# Designing a minibinder for a ubiquinol-cytochrome c chaperone domain protein

The target is a ubiquinol-cytochrome c chaperone domain-containing protein from Alphaproteobacteria.

Target sequence: MFAQLARWFRTDETYDKASTLYIALVEQARNPFFYAELNVPDSLDGRFEMVLMHMFLLMHRLKAEPEQSYEELNRQIIEIMFNDMDRSLRELGVSDTGVGKRVKKMANALYGRLHAYEQSASEDDSLREAVHRNVYGTVKDVDAAHVQAMAAYCRQALEGLHTQDADKLAEGQITWPAPASTLHQ

Starting binder: MSAKEILKILKLLLFKLFGGFEIDENGDDDNINLDDDDDDDESLRLFRRLITLYVIVYFYYGDDD

All structures and changes in binding described here come from computation, not experiment.

## D24N/L44D/Y60N

What does D24N/L44D/Y60N do to the starting binder, our first template? It is expected to reduce affinity. In the binder's second helix, Y60 lies against target K63 and E71 and hydrogen-bonds to E71 and N74; the shorter asparagine hardly reaches. D44 gives up leucine's nonpolar contact with target V103, while N24 keeps its backbone hydrogen bond to target N108. The helix substitutions are the likelier culprits.

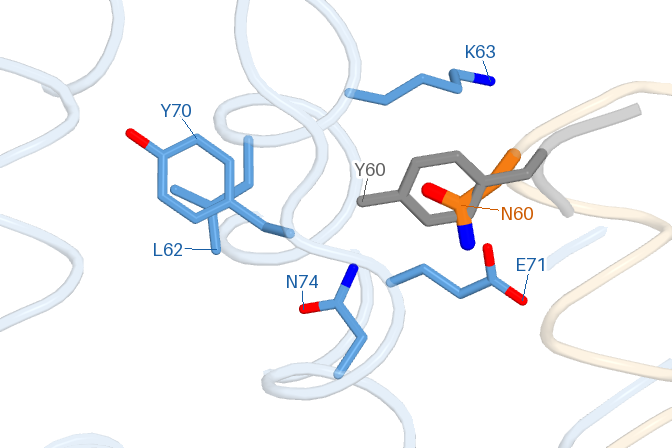
Y60N near target K63, E71 and N74, with the old side chain gray, the new one orange and target residues blue. Dashes in these pictures mark polar contacts in a single prediction; some don't hold up in repeat predictions, and the text doesn't count them.

## D28Q/I51K/F59D

How does D28Q/I51K/F59D fare? This candidate is predicted to bind far worse, and cannot be placed reliably on the target. In the template, I51 meets target F82 and A107, F59 nestles among target F56, M59, H60, K63 and L114, and D28's backbone bonds to N108. Putting charges into those largely nonpolar sites is probably costly.

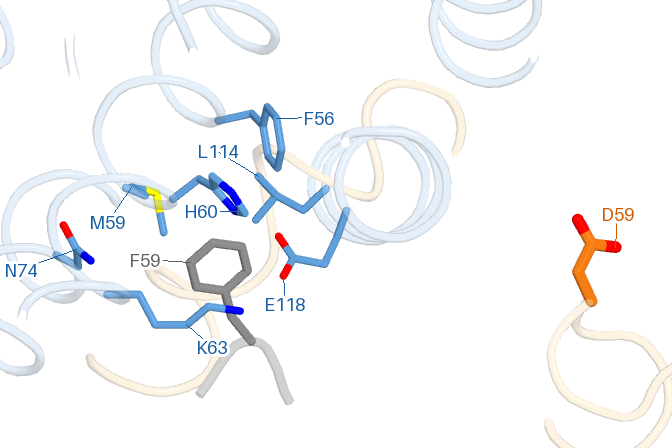
F59D laid onto the earlier design's pose, near target F56, M59, H60, K63 and L114.

## I23S/E25D/L34V

Do the loop substitutions I23S/E25D/L34V matter? They are predicted to be strongly deleterious, again leaving no trustworthy pose. Template I23 rests on target Y111 and L34 on target K104 and K105, while E25 only grazes the surface. Smaller side chains at 23 and 34 may loosen the loop.

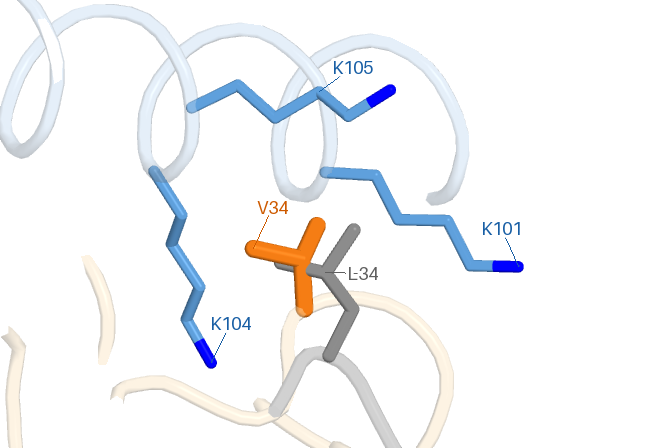
L34V near target K101, K104 and K105.

## I23V/L34G/Y58Q

What about I23V/L34G/Y58Q? The candidate is expected to reduce affinity sharply. Neither V23 nor G34 keeps steady contact, and the loop's D24 and D28 lose their backbone bonds to target N108. On the helix, Q58 still touches target Y111 but lacks tyrosine's contact and hydrogen bond with H115.

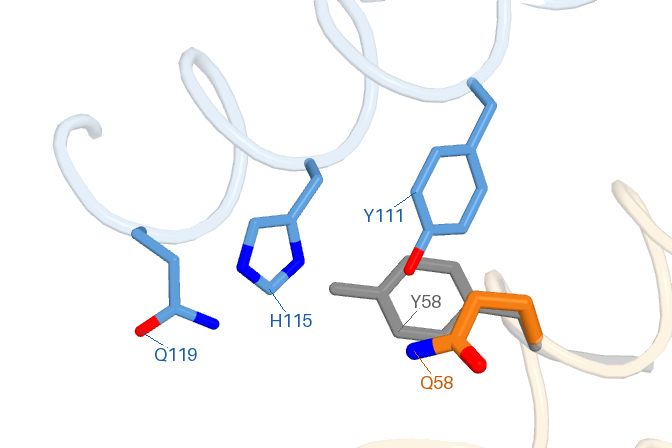
Y58Q near target Y111, H115 and Q119.

## E25D/L34F/I51F

Does E25D/L34F/I51F change the picture? It is predicted to be neutral, so the template stays. F51 keeps target F82 and A107 and adds Y111, F34 lies along target K101 and K104, and D25 hydrogen-bonds to Y111. Losses elsewhere, including binder R48's salt bridge to target D86, may offset these gains. Larger nonpolar residues seem tolerated at 34 and 51.

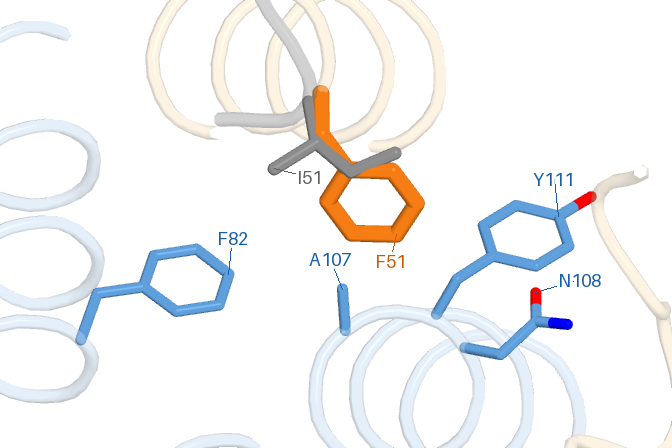
I51F near target F82, A107 and Y111.

## F18L/L34V/D37S

Where does F18L/L34V/D37S lead? It is predicted to bind worse. V34 still contacts target K104 and K105, position 18 still only brushes K104, and position 37 has no lasting partner either way. These local contacts do not explain the result, although farther off, binder D41 loses its salt bridge to target R90 and L44 leaves V103.

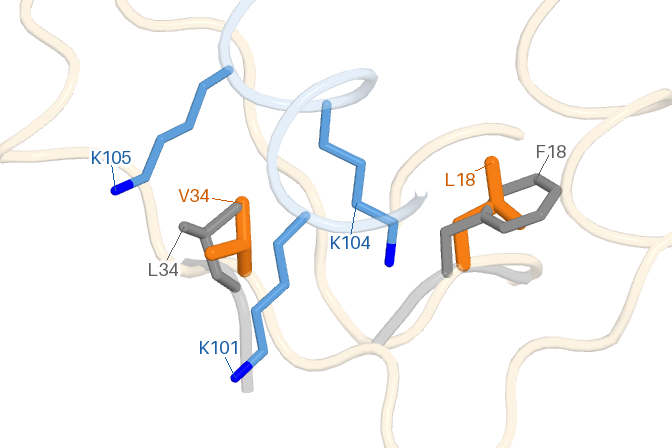
L34V and F18L near target K101, K104 and K105.

## N26H/Y54W/Y60D

What follows from N26H/Y54W/Y60D? A large drop in affinity is expected, and the pose becomes uncertain. Template N26 is peripheral, while Y54 leans on target Y111, where tryptophan might fit poorly. Aspartate at 60 removes the ring and would bring negative charge near target E71. No single substitution can be blamed.

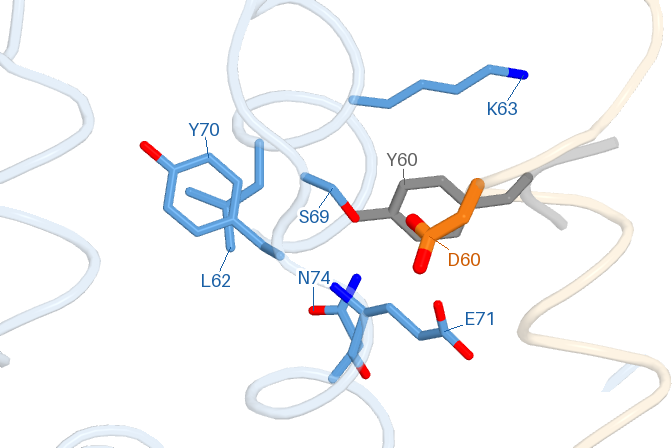
Y60D near target K63, E71 and N74.

## I23F/L34Q/I56V

How does I23F/L34Q/I56V compare? It is predicted to be deleterious. F23 adds target N108 to its Y111 contact, and helix residue V56 keeps target N74 and R75 while adding E71. However, polar Q34 retains little of leucine's hold on the lysines. Backbone hydrogen bonds also disappear, between binder G27 and target R113 and between binder Y60 and target E71.

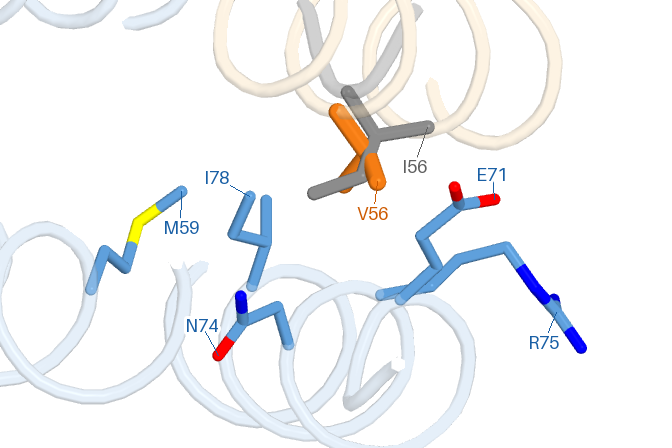
I56V near target E71, N74 and R75.

## D38I/L53E/G62V

What is the effect of D38I/L53E/G62V? It is expected to enhance affinity, and this candidate becomes the template. Loop residue I38 settles against target K104, which aspartate only skimmed; lysine's long hydrocarbon stem can suit a nonpolar partner. On the helix, E53 turns an unengaged position into a salt bridge with target R75. V62 makes no steady contact, but the backbones of binder F18 and D36 now bond to K104. The credit belongs to the set.

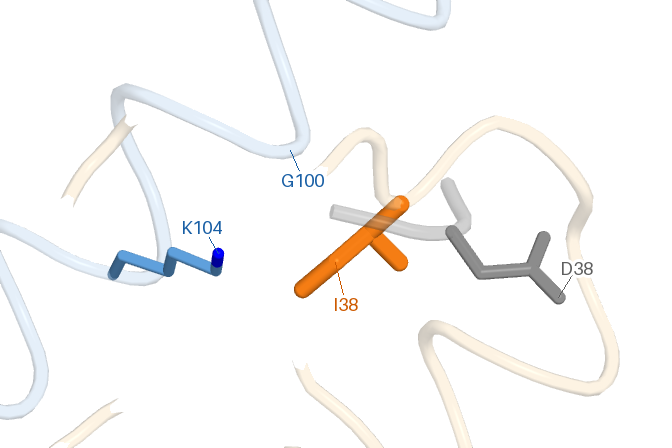
D38I near target G100 and K104.

## I38L/R48L/Y60A

How does the new template take I38L/R48L/Y60A? The candidate is predicted to bind much worse. L38 scarcely meets target K104, and the new backbone bonds to that lysine vanish. Helix residue L48 keeps target F82 and V103 but forfeits arginine's hydrogen bond to N83 and salt bridge to D86. A60 loses nearly all of tyrosine's contacts, a plausible cause given the earlier replacements there.

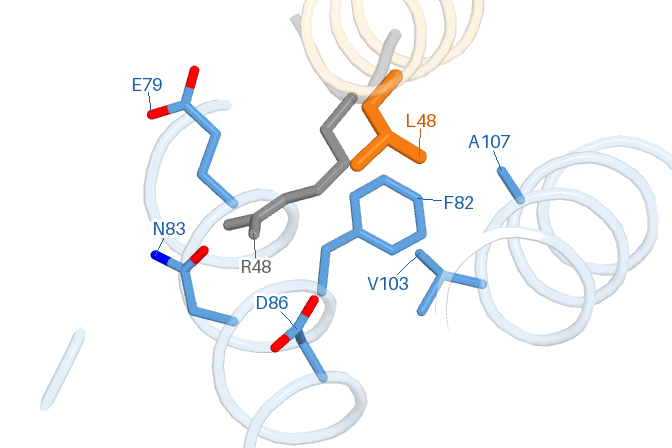
R48L near target F82, N83, D86 and V103.

## F21N/D24N/E25R

What happens with F21N/D24N/E25R? It is predicted to be highly deleterious. None of these loop positions now holds steady contact: F21's contact with target K104 and D24's bond to N108 are gone, and binder G27, D28 and D29 lose contacts too. Removing the ring, or making the loop more positive beside target lysines and R113, may dislodge it.

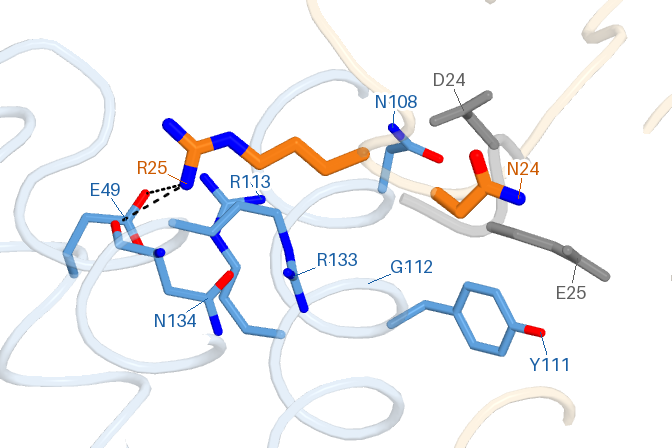
E25R and D24N, with the old binder laid onto the new pose, near target N108, Y111 and R113.

## D29S/R48I/D63A

And D29S/R48I/D63A? This candidate is predicted to bind better and takes over as the template. I48 lies against target E79 and F82, giving up arginine's bonds to N83 and D86, which therefore appear dispensable. S29 preserves contact with target K105. Near the binder's end, A63 gains a backbone hydrogen bond to target Q119, and neighboring F59 picks up target L114 and E118. Which substitution matters most is unresolved.

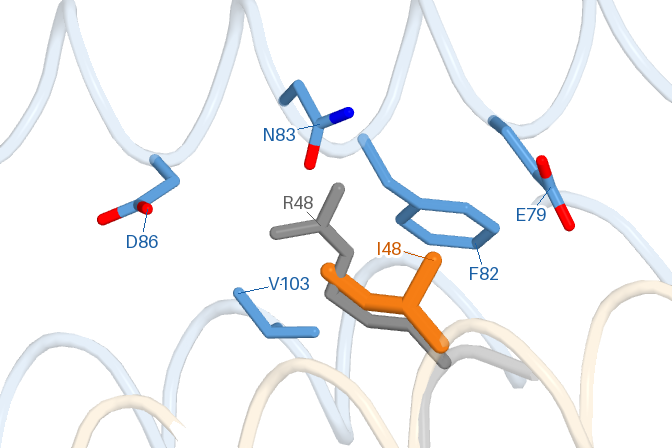
R48I near target E79, F82, N83 and D86.

## S29Y/I38D/E53D

What does S29Y/I38D/E53D bring? It is expected to reduce affinity. Y29 reaches target F48 and A109 and hydrogen-bonds to target E49, while D53 keeps the R75 salt bridge. D38 trades isoleucine's contacts with target G100 and K104 for a salt bridge to that lysine. Meanwhile, the backbones of binder F18 and G27 release K104 and N108, respectively, so the new contacts apparently fail to compensate.

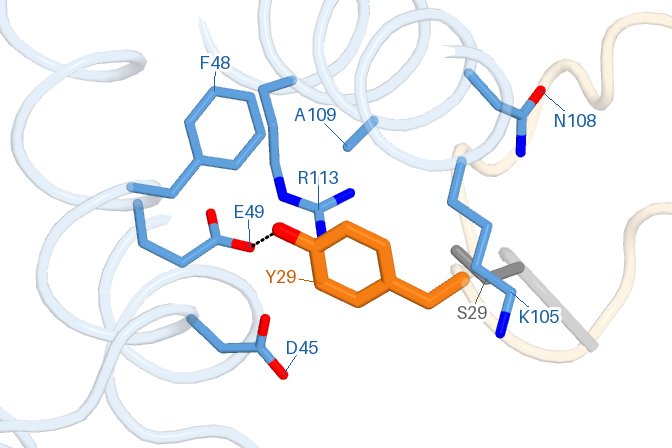
S29Y near target F48, E49, K105 and A109.

## F18M/F21H/V55I

How does F18M/F21H/V55I turn out? It is predicted to bind worse. Helix residue I55 adds target F82 to valine's contacts with I78 and L110. But M18 touches target K104 without the backbone bond, H21 loses its hold on that lysine, and binder I32 leaves K105 and N108. The loop's losses may outweigh any gain on the helix.

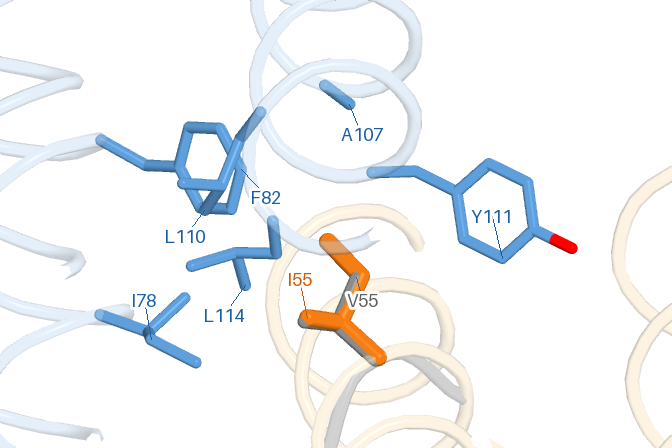
V55I near target I78, F82 and L110.

## F18L/F21E/E25I

What comes of F18L/F21E/E25I? It is expected to reduce affinity greatly. E21 forms a salt bridge with target K104 in place of the ring's contact, and L18 touches K104 without a backbone bond. I25 meets target Y111, but binder I23 leaves it. Binder G27 and D28 lose their bonds to N108, and D41 sits near the like-charged target D96. Once more, a salt bridge does not seem to make up for a disturbed loop.

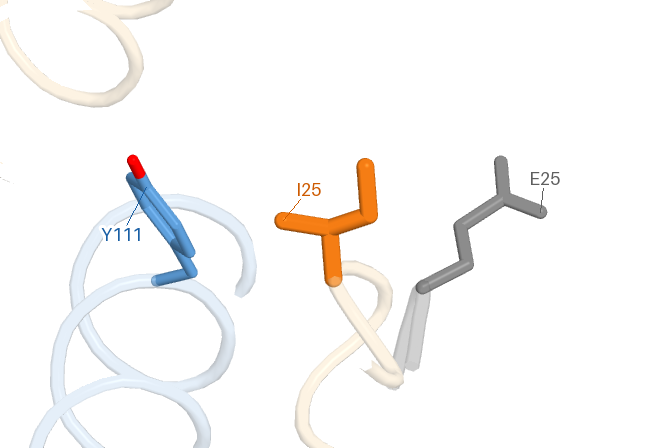
E25I near target Y111.

## What this target wants from a binder

The best design carries D38I/L53E/G62V and D29S/R48I/D63A. It is predicted to bind far better than the start, with a confidently modelled interface.

Final binder: MSAKEILKILKLLLFKLFGGFEIDENGDSDNINLDDDIDDDESLRLFIRLITEYVIVYFYYVADD

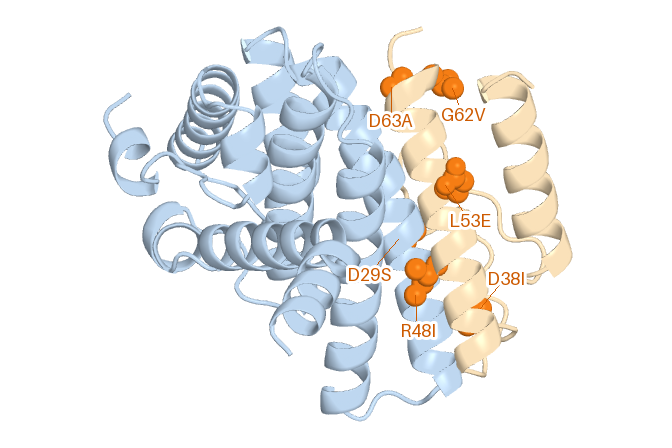
The final complex, with the target pale blue, the binder pale orange and side chains that differ from the start as orange spheres.

Because substitutions came in groups, preferences at single positions are inferences. On the binder's second helix, the predictions favor nonpolar residues at 44, 47, 48, 51 and 55, covering target I78, F82, V103, A107 and L110. They favor aromatics beyond these: Y54 and Y58 by target Y111 and H115, F59 by target F56, M59 and L114, and Y60 bonding to target E71 and N74. Acidic residues at 41 and 53 complement target R90 and R75.

In the binder's loop, the predictions favor F21, I23, I38 and a sizeable nonpolar residue at 34, lying along target K104, K105 and Y111, with backbone hydrogen bonds to K104, N108 and R113. They disfavor charge at 44, 51 or 59, small replacements for Y60, and trading the loop's nonpolar side chains for polar ones, even when a salt bridge results.